# Designing a minibinder against a flavodoxin domain-containing protein

The target is a flavodoxin domain-containing protein from Eubacteriales.

Target sequence: MEKTLVIYKSNTGFAEKYAKWLSEELNCDLLNYENRNTINWSDYEAVIYGGGIYAGSINGIDWLKSKLPELKNKKVVVYATGAMPADAPETKEAMEKNFTEAEAAQVKSFFLHSGLCYEKMAFKHKLMMKMFCKMLKTKNPQTYQILRLSFDHTSKEALKPLLAYINGNEQRG

Starting binder sequence: SIEEKIERLREAIKADAKDEDDPEKEKKAIKKLRKLAKAVLKEAKSDKDPKAEQKLKILFVIIN

The predicted pose of the binder on its target:
Amino acid sequence: MEKTLVIYKSNTGFAEKYAKWLSEELNCDLLNYENRNTINWSDYEAVIYGGGIYAGSINGIDWLKSKLPELKNKKVVVYATGAMPADAPETKEAMEKNFTEAEAAQVKSFFLHSGLCYEKMAFKHKLMMKMFCKMLKTKNPQTYQILRLSFDHTSKEALKPLLAYINGNEQRG
Amino acid sequence: SIEEKIERLREAIKADAKDEDDPEKEKKAIKKLRKLAKAVLKEAKSDKDPKAEQKLKILFVIIN
Repeated sequence: MEKTLVIYKSNTGFAEKYAKWLSEELNCDLLNYENRNTINWSDYEAVIYGGGIYAGSINGIDWLKSKLPELKNKKVVVYATGAMPADAPETKEAMEKNFTEAEAAQVKSFFLHSGLCYEKMAFKHKLMMKMFCKMLKTKNPQTYQILRLSFDHTSKEALKPLLAYINGNEQRG
Repeated sequence: SIEEKIERLREAIKADAKDEDDPEKEKKAIKKLRKLAKAVLKEAKSDKDPKAEQKLKILFVIIN
């Protein structure tokens, strides 16, 4: 019996939202990153790790990378959530910074457009975003308009390529 | 360089993200982050090179 585990690390809830949708669609186990040390890898044939983009990389990704030797004969999928569109230069750079060439051959990555939730941000992050937006208002008004208010662009449709990969024939990268 | 200052800010953000329940350490971390972010953003506002703004977008916009 093929069994899948979804693990997520979420600061403001977007990676968690996608993880819950995945667990419903796949009828699989779901685990918060806080409980990552309870995992028995032999129970699973596929592992999905989801993290919000944080400080330019996928949150918690170094822990997942440390586990890759234990996951060699399993499907390993990573998704990142981020506020900017998939084709934005900053999104592409954040997605490129996570894996060595060898690691990227083992892991299939997806970007899932999400949003901003100022209401759930820690105060220190809200302050930094306010300062950044003040600069953007004059230097890049288009980006300022995107970032000035909370928004949620999460979508179950965004999961379709990931679901097709996990449910379809194996594709080696 | 502004790129070096941006990298120091990134490192400070990542270090601050480690679990930290001590209120005094949190105060110091917030003060450090404010100071670094203020300096970087002031310099980036006057910088005509778009590379600095792009790197800041990677760092700030993607706190998710």

All structures and binding effects described here are computed predictions, not measurements.

## 1. Mutant L56->V

The model output for binder mutation L56->V is essentially unaltered binding. In the binder's third helix, leucine and valine both rest against target F132, so a smaller hydrophobic side chain seems sufficient. The starting sequence remains the best design so far.

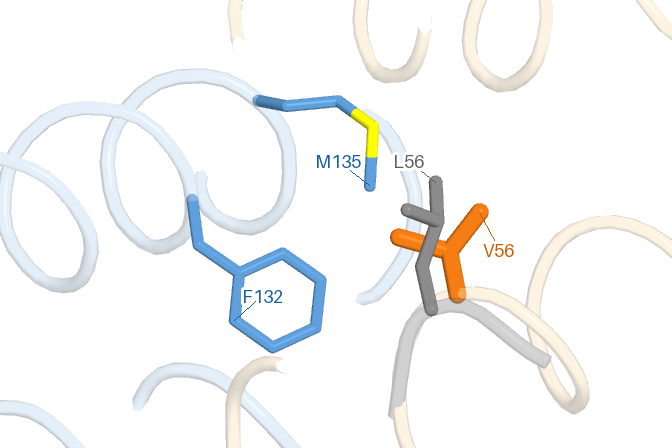
L56->V beside target F132 and M135, with the old side chain gray, the new one orange and target residues blue. These views use one predicted model apiece and draw its polar contacts as dashes; a bond that most other predictions lack is treated as absent in the text.

## 2. Mutant K14->N, N64->F

K14->N with N64->F leaves a far weaker predicted binder, which the model cannot place reliably. Binder K14, in the first helix, originally touches target A55. The terminal N64 hydrogen-bonds to target T81, S114 and the G115 backbone. Phenylalanine cannot make these side-chain bonds and may be too bulky, though either mutation could be responsible. Both are dropped.

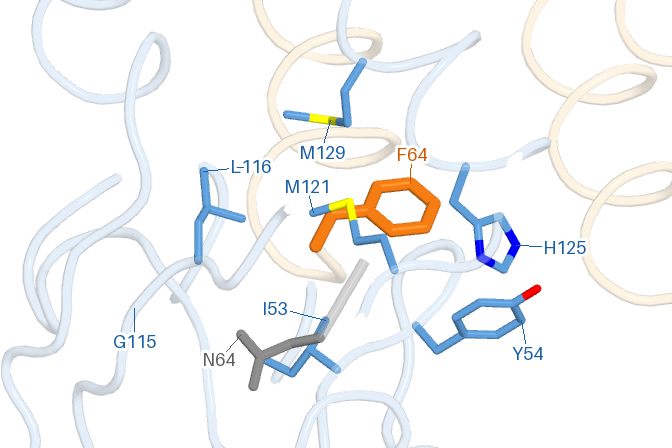
N64->F laid onto the earlier design's pose, near target I53, Y54, G115 and H125.

## 3. Mutant F60->L

According to the prediction, the F60->L mutant binds far worse than the best design so far, with no dependable binding mode. Binder F60, in the third helix, lies against target M128, M129 and F132. Leucine is also hydrophobic, so the loss suggests that this patch needs the size or flat face of an aromatic ring. F60 stays.

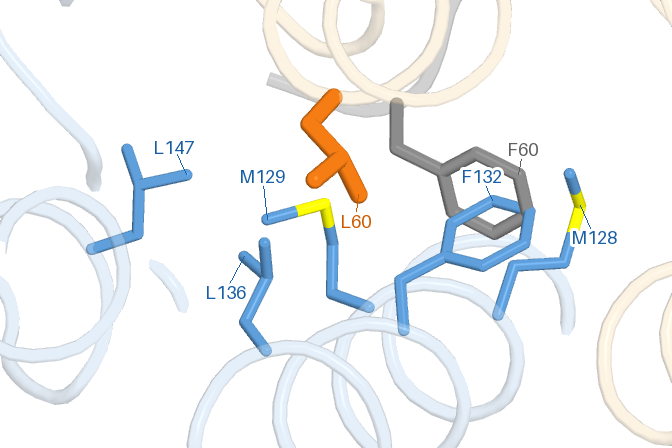
F60->L with target M128, M129, F132, L136 and L147.

## 4. Mutant L56->I, L59->F

The binder with L56->I and L59->F is a weaker predicted hit than the best design so far. Both third-helix positions keep their target partners, F132 for position 56 and A55 for position 59. Elsewhere, binder I30 loses target K124, and binder R10 approaches the like-charged target K97. Since valine is tolerated at 56, the bulkier F59 is the likelier cause, but it is not tested alone. Neither mutation is kept.

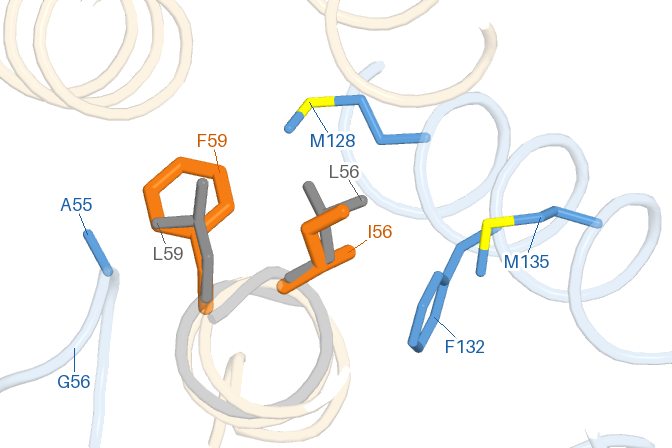
L56->I and L59->F near target A55, G56, M128, F132 and M135.

## 5. Mutant L56->W

Predicted engagement of the target wanes with L56->W. Tryptophan leaves target F132 for M135 and L136. Meanwhile, binder K57 loses target F132, binder L59 loses target A55, and binder D47 loses its backbone hydrogen bond with target K139. The large ring probably disturbs the seating of the third helix, and leucine is retained.

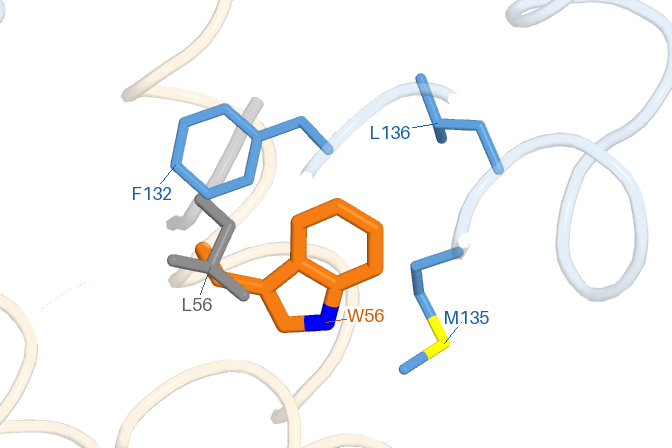
L56->W with target F132, M135 and L136.

## 6. Mutant R10->I, I63->L

Carrying R10->I and I63->L, the binder is expected to be weaker than the best design so far. In its first helix, R10 rests on target A55, which isoleucine only grazes. In its tail, I63 touches target Y54 and H125, whereas leucine keeps only Y54. Either loss could matter, and both mutations are discarded.

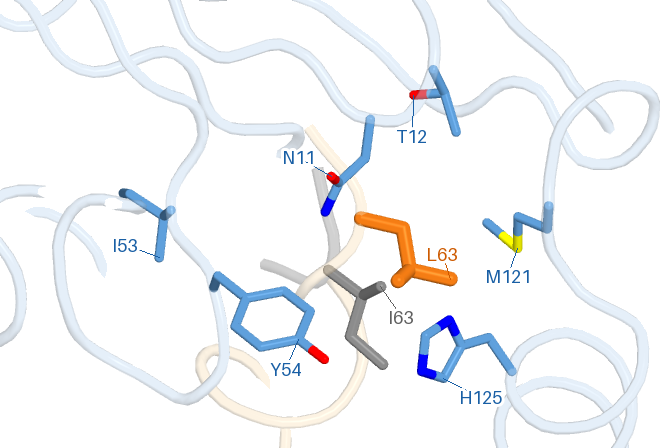
I63->L near target I53, Y54, M121 and H125.

## 7. Mutant I13->P

The model output for I13->P is severely impaired binding, with no trustworthy placement. Binder I13 bridges target Y54, A55 and M128 from the first helix. Proline removes much of that hydrophobic surface and lacks the backbone NH used in helical hydrogen bonding, so it plausibly damages both contact and helix. I13 stays.

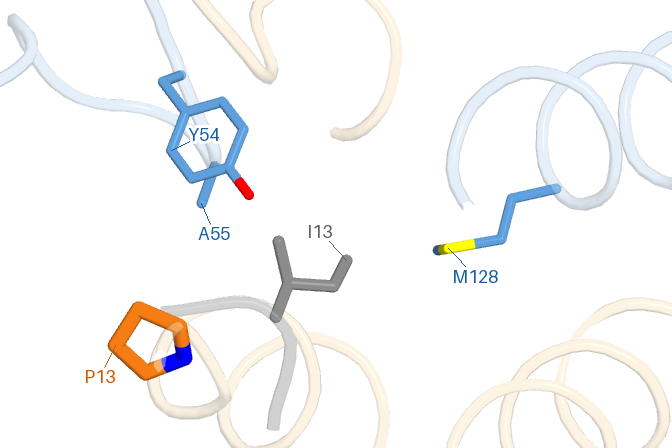
I13->P laid onto the earlier design's pose, with target Y54, A55 and M128.

## 8. Mutant L59->N

L59->N leaves the binder much weaker in the prediction, and its position on the target becomes uncertain. Binder L59 covers the methyl group of target A55. Asparagine is similar in size but polar, and burying its amide without hydrogen-bond partners would be costly. The mutation is rejected.

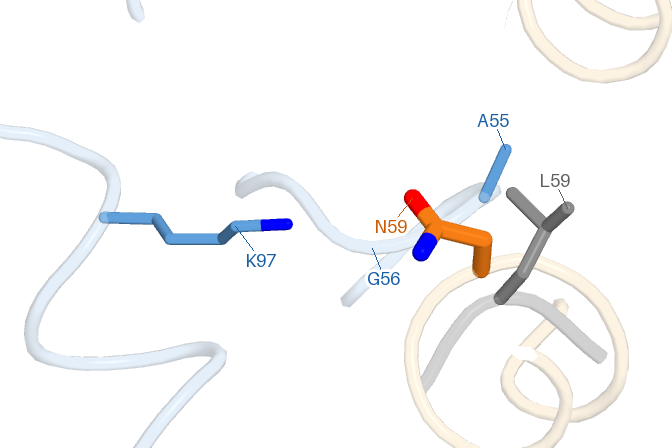
L59->N near target A55, G56 and K97.

## 9. Mutant I30->K, L59->G

According to the prediction, the I30->K, L59->G mutant binds far worse and finds no convincing pose. Binder I30, in the second helix, lies along target K124, so lysine could introduce charge repulsion. Glycine at 59 removes the side chain covering target A55 and tends to destabilize helices. The effects cannot be separated, and neither mutation is kept.

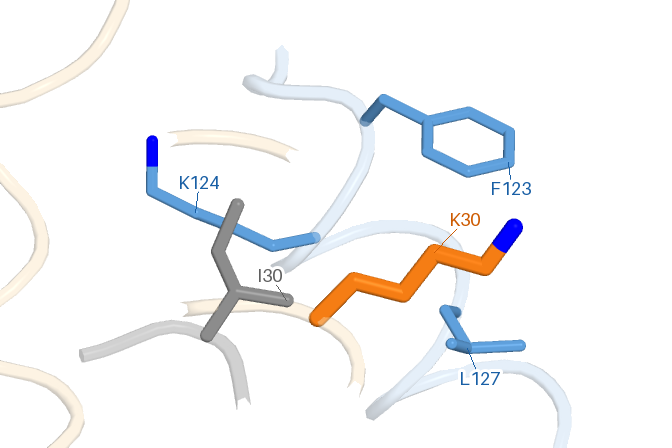
I30->K near target F123, K124 and L127.

## 10. Mutant A37->T

The binder with A37->T is a stronger predicted hit than the best design so far. From the second helix, alanine scarcely reaches target M131, while threonine contacts both M128 and M131. It probably fills spare room against these methionines. Binder R10 also gains a hydrogen bond to the target A55 backbone, but that bond appears with L56->V without benefit. This mutant becomes the best design so far.

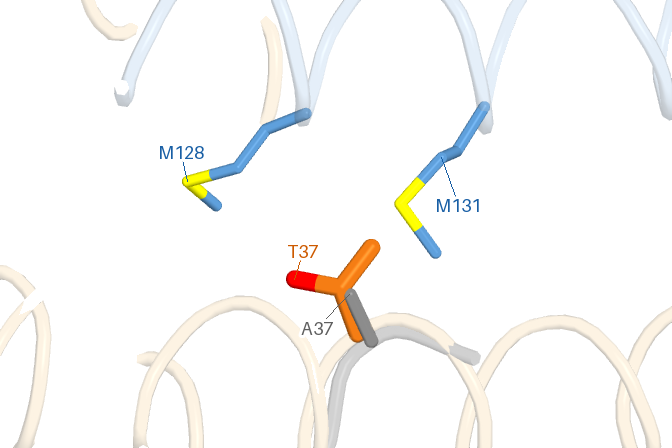
A37->T with target M128 and M131.

## 11. Mutant E26->D, S46->T

Predicted engagement persists about unchanged with E26->D and S46->T, both in the binder's second helix. Aspartate preserves the salt bridge to target K124, suggesting that either acidic side chain can serve. Position 46 has no lasting target contact before or after. The pair is not carried forward.

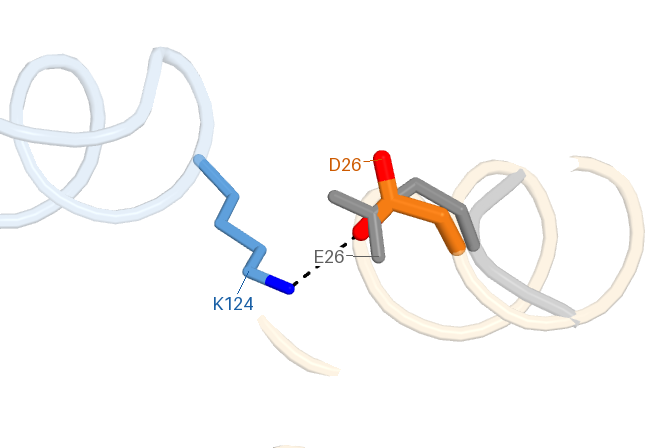
E26->D with target K124.

## 12. Mutant L41->Y, Q54->F

Carrying L41->Y and Q54->F, the binder is expected to be far weaker than the best design so far. Its second-helix L41 sits against target M131, F132 and M135, and tyrosine trades F132 for K134. In the third helix, phenylalanine at 54 presses on target P89 and E90, which glutamine only brushes. A poor fit at 41, or a nonpolar ring against an acidic residue, could explain the loss. Both are dropped.

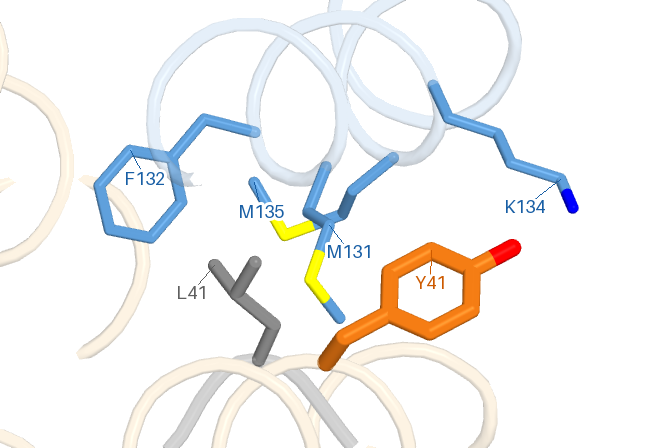
L41->Y with target M131, F132, K134 and M135.

## 13. Mutant K14->L, I63->F

The model output for K14->L with I63->F is improved binding. Binder K14 only skims target A55 and S57, while leucine settles against Y54 and A55. Binder I63 now contacts just target H125, while phenylalanine also reaches Y54, M121, M128 and M129. Both mutations add nonpolar contact with a largely aromatic and methionine-rich surface, so either may contribute. Both enter the best design so far.

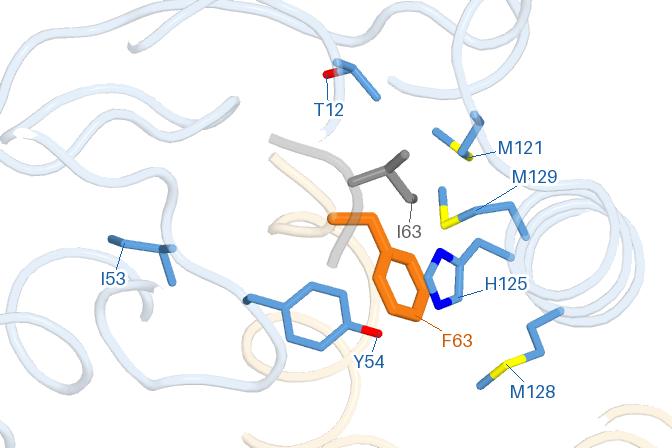
I63->F among target Y54, M121, H125, M128 and M129.

## 14. Mutant I62->W

I62->W leaves an about equally good predicted binder. In the tail, isoleucine touches target I53, whereas tryptophan reaches Y54, H125 and M128. Binder T37 and F63 both lose target M128, so the new ring may simply take over contact from other residues. The mutation is not adopted.

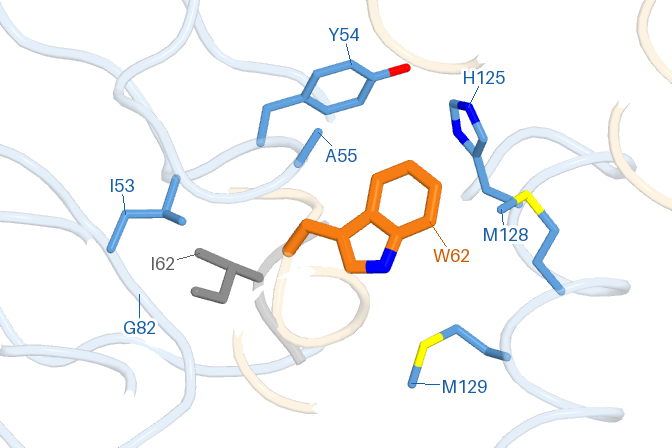
I62->W near target I53, Y54, H125 and M128.

## 15. Mutant N64->S

According to the prediction, the N64->S mutant binds about as well as the best design so far. Binder N64 touches target F14, G52, T81 and G82 and hydrogen-bonds to N11, T81, S114 and G115. Serine replaces all this with a backbone hydrogen bond to target F14. The contacts do not explain why so little changes, but the asparagine network appears dispensable. N64 is retained.

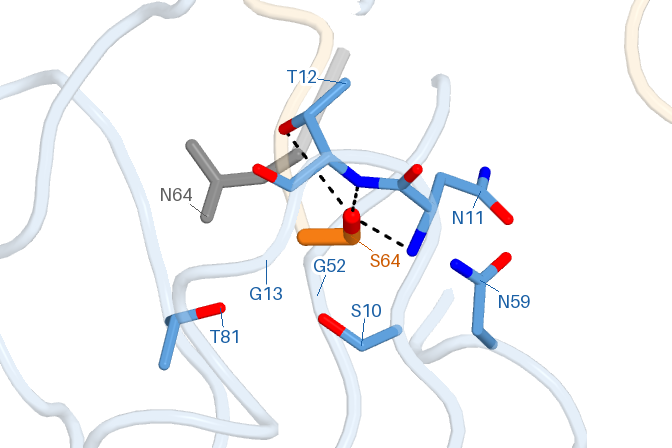
N64->S near target S10, N11, T12, G52 and T81.

## 16. Mutant L41->P, Q54->N

The binder with L41->P and Q54->N is a far weaker predicted hit. Proline keeps target M131 but loses F132 and M135. Binder Q54 now touches target P89 and E90 and hydrogen-bonds to E93, all of which the shorter asparagine loses. Along the second helix, binder E26 loses its salt bridge to target K124, and binder R34 leaves target L127 and M131. This suggests distortion by proline, although N54 may share the blame. Neither is kept.

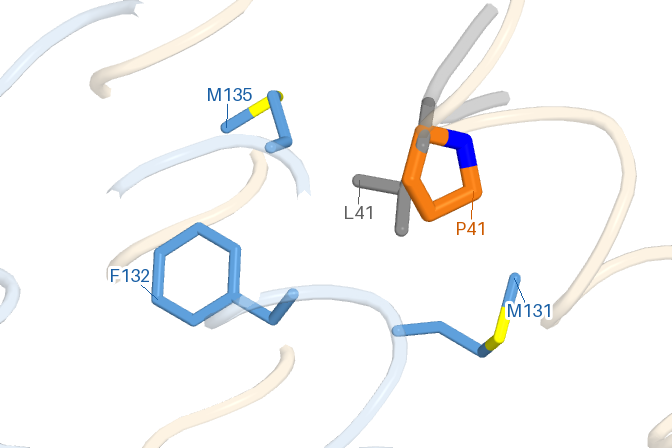
L41->P with target M131, F132 and M135.

## 17. Mutant I62->G

Predicted engagement intensifies with I62->G. The binder gives up a side-chain contact with target I53 and gains backbone hydrogen bonds with target Y54 and A55. Glycine's flexibility may let the tail lie more comfortably along this target loop. Together with the neutral tryptophan result, this suggests that bulk at 62 offers little. The mutant becomes the best design so far.

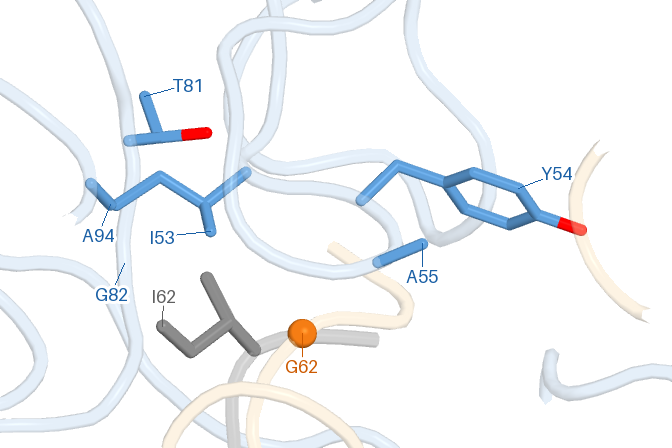
I62->G near target I53, Y54, A55, T81 and G82.

## 18. Mutant K18->A, F63->I

Carrying K18->A and F63->I, the binder is expected to be weaker than the best design so far. Its loop position 18 makes no persistent target contact with either residue. At 63, isoleucine keeps target Y54 and H125 but loses M128 and M129. Losing the ring is the likelier cause, though K18->A is not tested separately. Both are discarded.

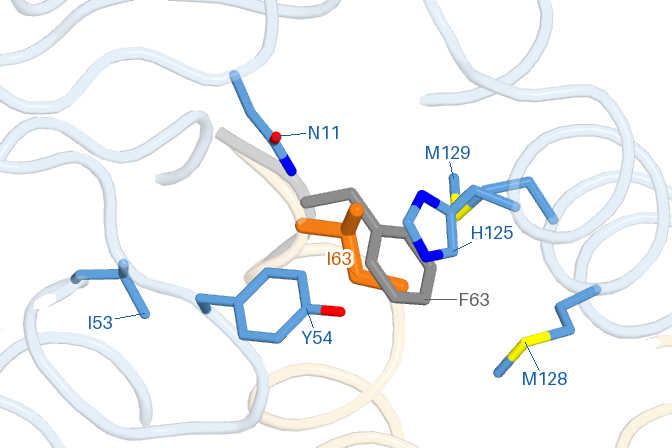
F63->I with target Y54, H125, M128 and M129.

## 19. Mutant D16->N, K57->M

The model output for D16->N with K57->M is improved binding. In the third helix, K57 touches only target F132, while methionine also reaches M84, E90, T143 and L147. A flexible, uncharged chain plausibly suits this partly hydrophobic site. In the first helix, position 16 exchanges its salt bridge with target K124 for a backbone hydrogen bond, and binder D19 gains a salt bridge to that lysine. Binder G62 loses its bond to target Y54. The gain belongs to the pair, and both are kept.

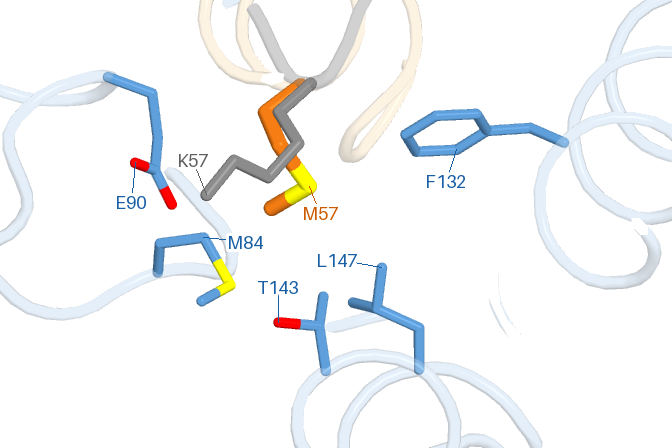
K57->M with target M84, E90, F132, T143 and L147.

## What the predictions favor

The best design overall carries K14->L, D16->N, A37->T, K57->M, I62->G and F63 from I63->F. It is predicted to bind far better than the starting design, with a confidently modelled interface.

Final binder sequence: SIEEKIERLREAILANAKDEDDPEKEKKAIKKLRKLTKAVLKEAKSDKDPKAEQKLMILFVGFN

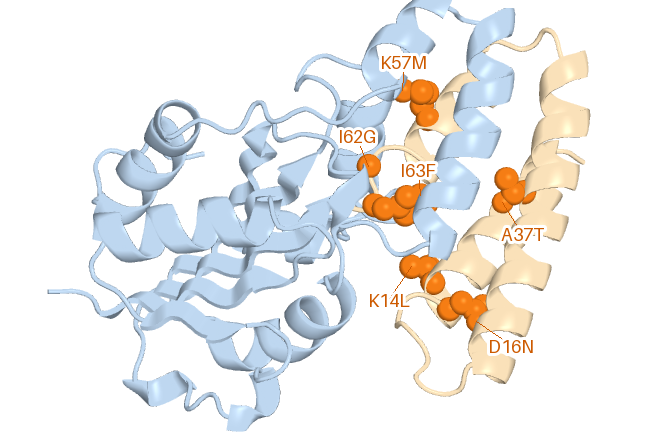
The final complex, with the target pale blue, the binder pale orange and side chains that differ from the start as orange spheres.

The predictions favor close, largely hydrophobic coverage of two target regions. The helical face bearing M128, M129, M131, F132 and M135 takes an aromatic ring at binder position 60, threonine at 37, leucine at 41, and leucine or valine at 56. The target loop at Y54 and A55 takes aliphatic side chains at binder positions 13 and 59, with a flexible glycine nearby at 62. Binder L14, M57 and F63 extend the nonpolar coverage, although their support comes from paired mutations.

Among polar contacts, the favored designs keep an acidic residue near target K124, with glutamate or aspartate serving at binder position 26. Binder position 64 accepts either asparagine or serine.

The predictions argue against proline in the contacting helices, a polar residue at binder position 59, tryptophan at 56 and leucine at 60. With less certainty, because each comes from a double mutant, they also disfavor lysine at binder position 30, a smaller side chain at 63, and aromatic rings at 41, 54, 59 and 64.